# Edits to a minibinder against a TonB C-terminal domain-containing protein

The target is a TonB C-terminal domain-containing protein from *Flavipsychrobacter stenotrophus*.

Target sequence: MKYLFLVATLTISSVASAQTTPPGGVSITQAGPKSPDSNGKTVYSFVEEMPGPSVDILEFLAKNIVYPDSARRRNIQGRVAIQFVVNEDGSLSDFKVVRGLGYGCDQEAIRVLKSMPLWKQAKQNGKAVKVLYTQPITFKLQ

Starting minibinder: MPEFREIELEDKPVSVFYARSGGNLYLILERADGTIHHAAVNLDDSDDRAEVLEFARDILAAQ

Predicted complex (target, then binder):
Amino acid sequence: MKYLFLVATLTISSVASAQTTPPGGVSITQAGPKSPDSNGKTVYSFVEEMPGPSVDILEFLAKNIVYPDSARRRNIQGRVAIQFVVNEDGSLSDFKVVRGLGYGCDQEAIRVLKSMPLWKQAKQNGKAVKVLYTQPITFKLQ
Amino acid sequence: MPEFREIELEDKPVSVFYARSGGNLYLILERADGTIHHAAVNLDDSDDRAEVLEFARDILAAQ
């Protein structure tokens, strides 16, 4: 079930109930750029069709993560969160560490994400668009 | 029609609004000066408010 956040029309009818709506008229179906990409292109945070991996991401990560030696020796575990742009063609770019563990985990998370097949495109009004997305990645020792 | 909820981020003058839909956590963070930050996090079915606030702090710190 997809959720569509109404924009201008709901703003008129929902002004009386705006306590459940974020300030500034922000819509979950479309938001202004969170940051431009390296080419200055518009990147959305919320769109009608959100992007997603083309494979089971938990299985892909479990199969492809190489635990860094320094992290393994120190029993470093936890969740890394990587933010990136999902491009119109499903490629990933503009990687940023939002939450890190250090000890090589942050770099390994980015490496594995870069190695993924193309993601499913995000779409707004039937057109492929860029979306800023955040992927948590769990590092856990067996 | 995800319902946004508001939480106060006690150590910063930032309003946190969040909603869940389709396996995503959606965050909207408004600073006192009116600046707004957005995030969509692939975080299925975590209803821990502490975890929502942790991501909010992470997003703010990464700005």

All structures and binding effects described here are computed, and none has been measured.

## The helix and the fourth strand

Trial 1. V41->A/F55->M/D58->M, compared with the starting design (the first template), produces much weaker predicted binding. Binder V41 and F55 originally flank target P136, while D58 forms a salt bridge with target R99. The variant has no reliable placement. Reduced hydrophobic cover and the missing charge are both plausible causes.

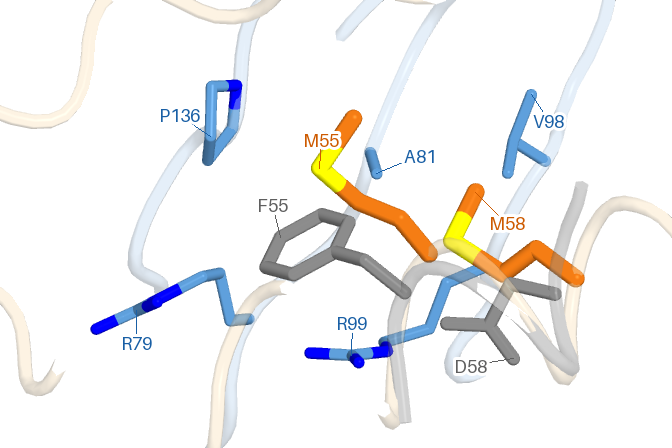
D58->M and F55->M overlaid on the earlier pose near target V98, R99 and P136, with old side chains gray, new ones orange and target residues blue. These views use one predicted model apiece and draw its polar contacts as dashes; the description keeps to bonds found in a majority of the models.

Trial 2. The F4->Y/N24->H/E54->P variant should bind far less tightly than the template. In the template, binder F4 touches target P22, N24 hydrogen-bonds to target Y133, and E54 pairs with target R99. Proline removes that charge and may distort the helix, but the variant's position is too uncertain to show which edit matters.

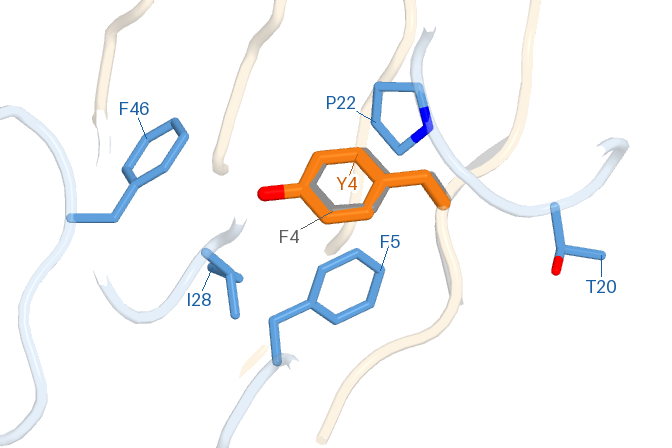
F4->Y overlaid on the earlier pose near target T20, P22 and I28.

Trial 3. With A40->I/E54->K, the binder is expected to bind much worse. Binder A40 lies against target Y133 and shares backbone hydrogen bonds with target T134. Isoleucine may crowd this strand pairing, while lysine puts a positive charge where target R99 had an acidic partner. No dependable complex emerges.

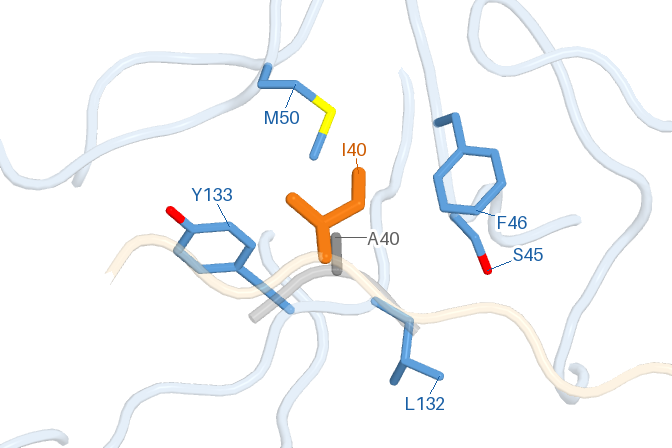
A40->I overlaid on the earlier pose near target F46, M50 and Y133.

Trial 4. F4->N/A40->L is predicted to reduce affinity sharply. Asparagine gives up the aromatic contact with target P22, and leucine again adds bulk beside target Y133. This variant also cannot be placed reliably. The two results suggest little room at binder position 40, although neither isolates it.

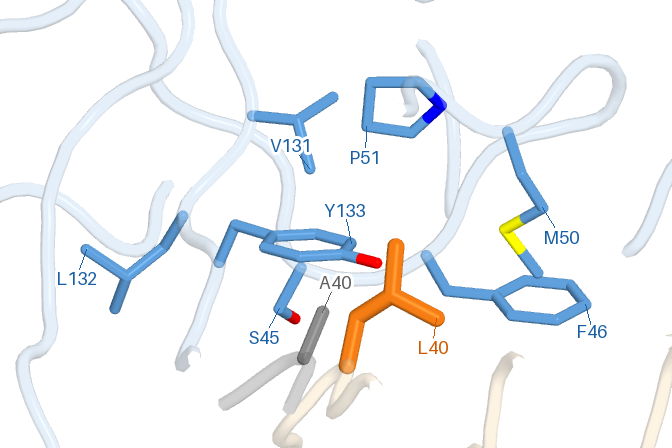
A40->L near target F46, M50 and Y133.

## The sheet face and its neighbors

Trial 5. The model indicates severely impaired binding for I28->W/F55->L. Binder I28 sits between target P22 and F46, where tryptophan may be too large. Leucine removes the ring that F55 lays against target R99 and P136. Without a trustworthy complex, either explanation remains possible.

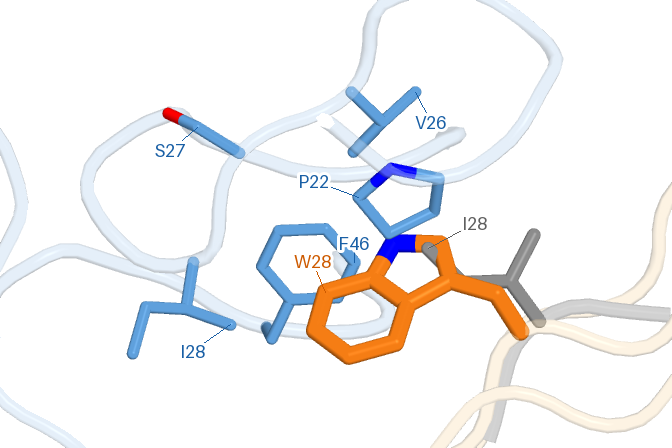
Binder I28->W near target P22, I28 and F46.

Trial 6. F17->W/Y26->L produces tighter predicted binding than the template. The larger ring of binder W17 keeps target P22 and P23 and also reaches T21, consistent with the affinity of aromatic faces for proline. Binder L26 retains target F46 but exchanges M50 for target I28. The binder settles somewhat differently, bringing its A19 against target I28 too. Both edits enter the template, their contributions unresolved.

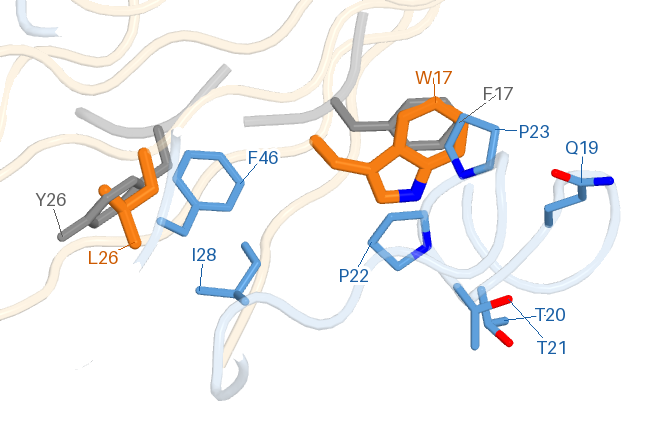
F17->W and Y26->L near target T21, P22, P23, I28 and F46.

Trial 7. The L26->A/V41->L variant should bind far less tightly. Alanine is probably too short to maintain binder L26's contacts with target I28 and F46. At position 41, which faces target T134 and P136, leucine lacks the β-branching that suits valine to a strand. The model finds no convincing arrangement.

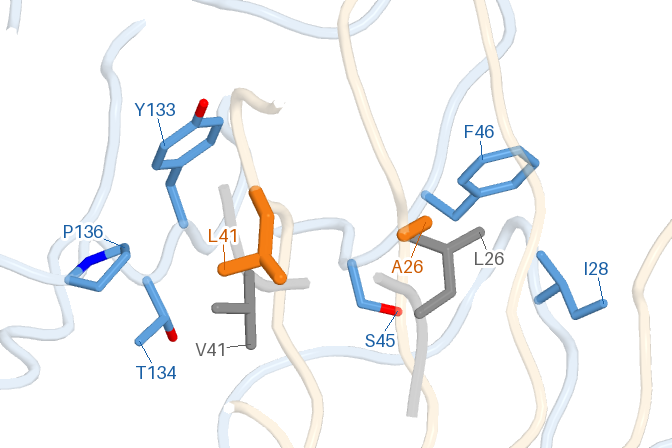
V41->L and L26->A near target I28, F46, T134 and P136.

Trial 8. With I28->T/V41->I, the binder is expected to bind better. Binder I41 stays against target T134 and P136, adding a carbon while remaining β-branched, which may fill the site more fully. The smaller binder T28 keeps target P22 but draws away from V26 and F46. Binder W17 also gains a hydrogen bond to the backbone of target Q19. Neither edit can be credited alone, and both are carried forward.

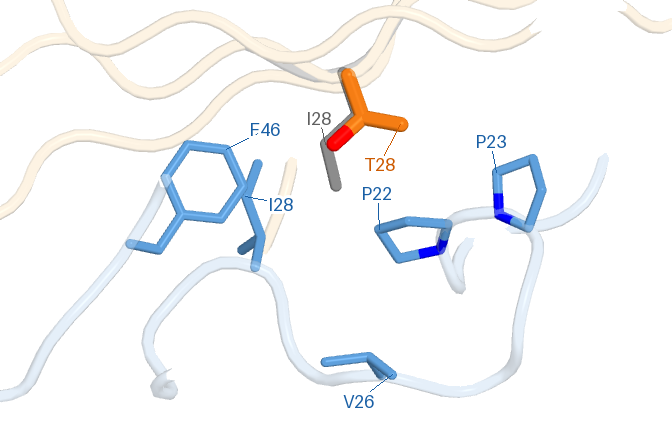
Binder I28->T near target P22, V26 and F46.

Trial 9. E3->R/A19->K is predicted to leave affinity about the same. Binder position 3 has no persistent target contact with either charge, and K19 touches target I28 as alanine did, presumably through its hydrocarbon portion. The hydrogen bond from binder W17 to target Q19 disappears, so it seems dispensable. The template is unchanged.

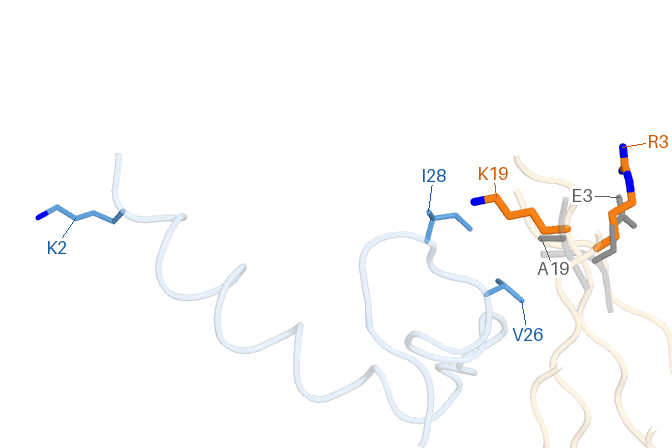
A19->K and E3->R near target K2, V26 and I28.

## The N-terminus and the approach to the helix

Trial 10. The model indicates greatly impaired binding for P2->I/I59->F. In the template, binder P2 touches target I28, and helix residue I59 rests on target V98. A rigid phenyl ring may fit poorly in the space isoleucine occupies, but the variant yields no reliable structure with which to check this.

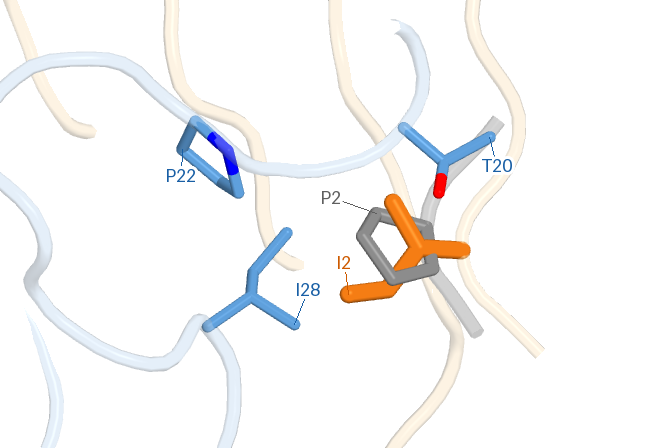
P2->I near target T20, P22 and I28.

Trial 11. P2->I/E3->R/D44->P produces tighter predicted binding, and all three edits join the template. None of the new residues makes a lasting target contact. Binder L26, T28 and D58 even lose contacts with target I28, P22 and V98, respectively, so the contacts do not explain the gain. P44 might stiffen the loop after the fourth strand. The tolerance of P2->I here points toward I59->F as the problem in trial 10.

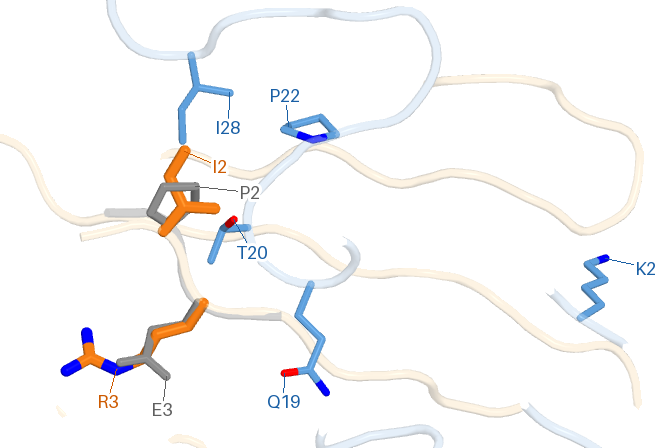
P2->I and E3->R near target K2, Q19, P22 and I28.

Trial 12. The R3->G/L43->F variant should bind about as well as the template, which is retained. Binder position 3 stays clear of the target. Binder L43 only grazes target R79 and P136, and phenylalanine only grazes R79, so the ring finds little to cover. Binder T28 regains target P22 and E54 pairs with target R79, without evident benefit.

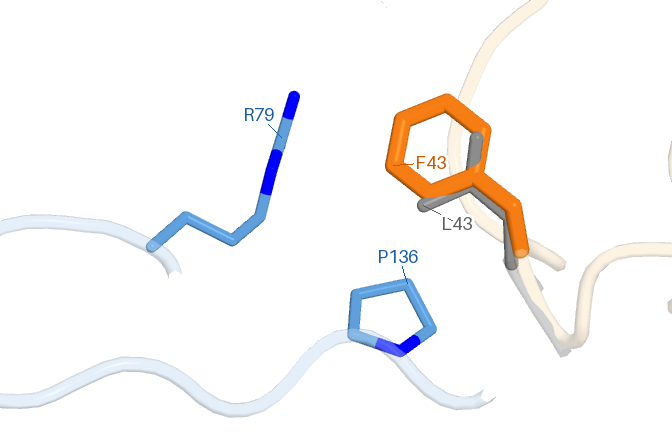
L43->F near target R79 and P136.

## The charged residues and the end of the helix

Trial 13. With E30->D/E51->Y, the binder is expected to bind worse. The shorter binder D30 still reaches target P23, whereas Y51 replaces a salt bridge to target R79 with simple side-chain contact. The binder moves, its E54 takes up R79, and its T28 meets target P22. These gains apparently do not compensate, and the lost E51 charge is a plausible cause.

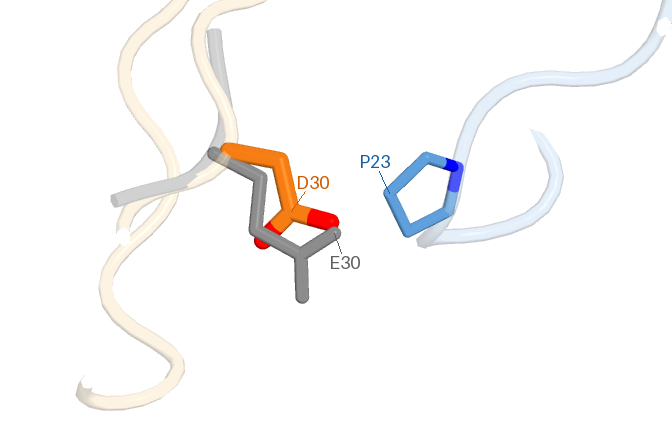
E30->D near target P23.

Trial 14. F4->Y/E54->R/I59->T is predicted to reduce affinity. Binder position 4 now has no regular target contact with either ring. R54 comes up against target R99, bringing two positive charges together, and the smaller, polar T59 nearly loses target V98. Repulsion and poorer hydrophobic contact could both contribute.

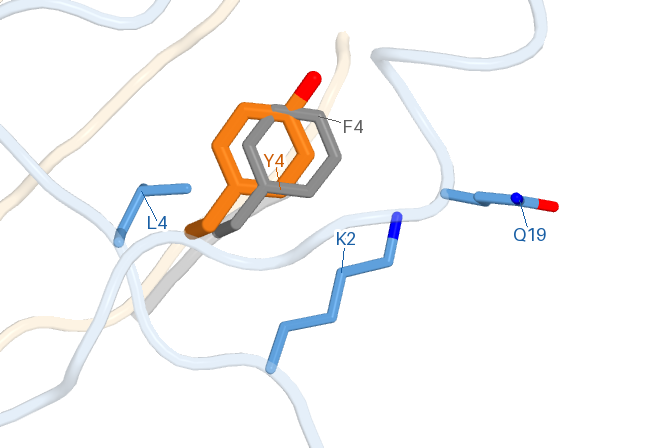
F4->Y near target K2, L4 and Q19.

Trial 15. The model indicates essentially unaltered binding for T28->I/E54->Q, and the template stands. Restored binder I28 contacts target P22, P23, I28 and F46. Binder I2, L26 and D58 also gain contacts, while H38 loses target S45. Like the glutamate before it, Q54 only brushes target R99. Unless the edits offset each other, position 28 accepts either residue and position 54 does not need its charge.

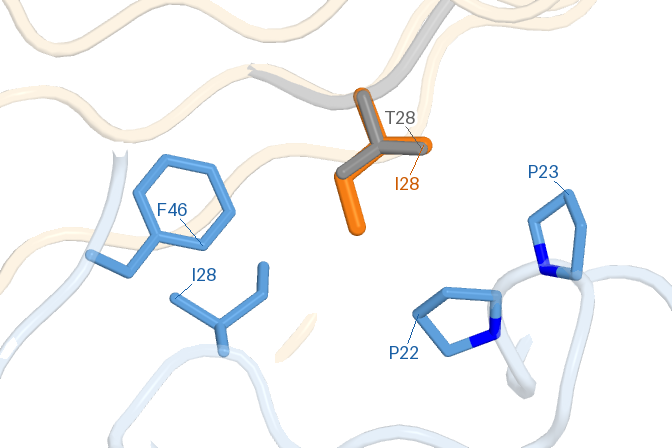
Binder T28->I near target P22, P23, I28 and F46.

Trial 16. F4->S/I59->Y/A62->D produces much weaker predicted binding than the template. Binder S4 gains a hydrogen bond to the backbone of target Q19, and Y59 gains one to target Q83 while still touching V98. However, binder position 62 loses its backbone hydrogen bond to target K96, and its new carboxylate lies against hydrophobic V98. That mismatch, or the bulk at position 59, may outweigh the new bonds.

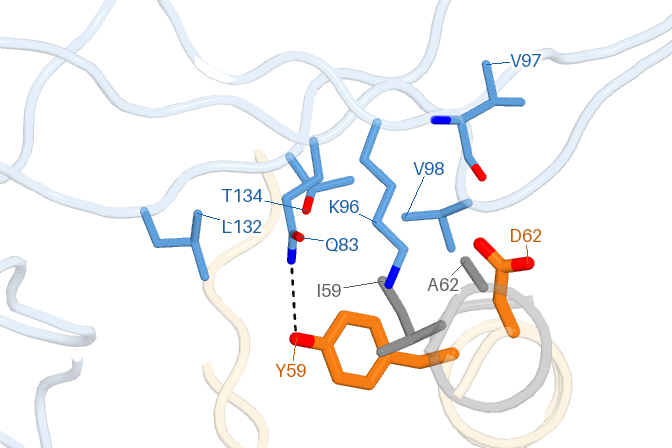
A62->D and I59->Y near target Q83, K96 and V98.

## The complete interface

The best design is the template from trial 11, carrying P2->I/E3->R/F17->W/Y26->L/I28->T/V41->I/D44->P. It is predicted to bind far better than the starting design, and its interface is modelled with confidence.

Final sequence: MIRFREIELEDKPVSVWYARSGGNLLLTLERADGTIHHAAINLPDSDDRAEVLEFARDILAAQ

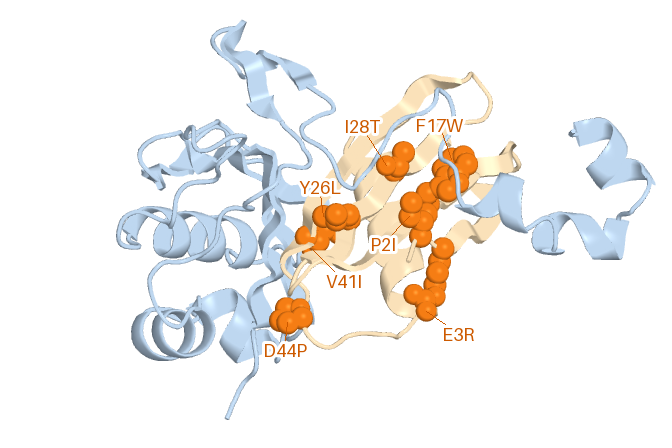
The final complex, with the target pale blue, the binder pale orange and side chains that differ from the start as orange spheres.

The predictions favor a binder whose fourth strand pairs with target T134 through the backbones of positions 40 and 42. They favor a small residue at 40, a β-branched hydrophobe at 41 against target P136, and asparagines at 24 and 42 to hydrogen-bond with target Y133 and Q135. On the binder's sheet, W17 and E30 meet the target's P22–P23 segment, while L26 and H38 cover target F46.

Along the binder's helix, the preferred pattern places acids at 51 and 58 opposite target R79 and R99, F55 against both arginines and P136, and I59 and A62 on target V98. Binder positions 3, 19 and 43 appear tolerant.

The changes to avoid, all inferred from combined edits, are bulk at binder position 40, a positive charge or proline at 54, loss of the ring at 55, aromatic or polar replacements at 59, and an acid at 62. Extra contacts alone do not reliably improve predicted binding to this target.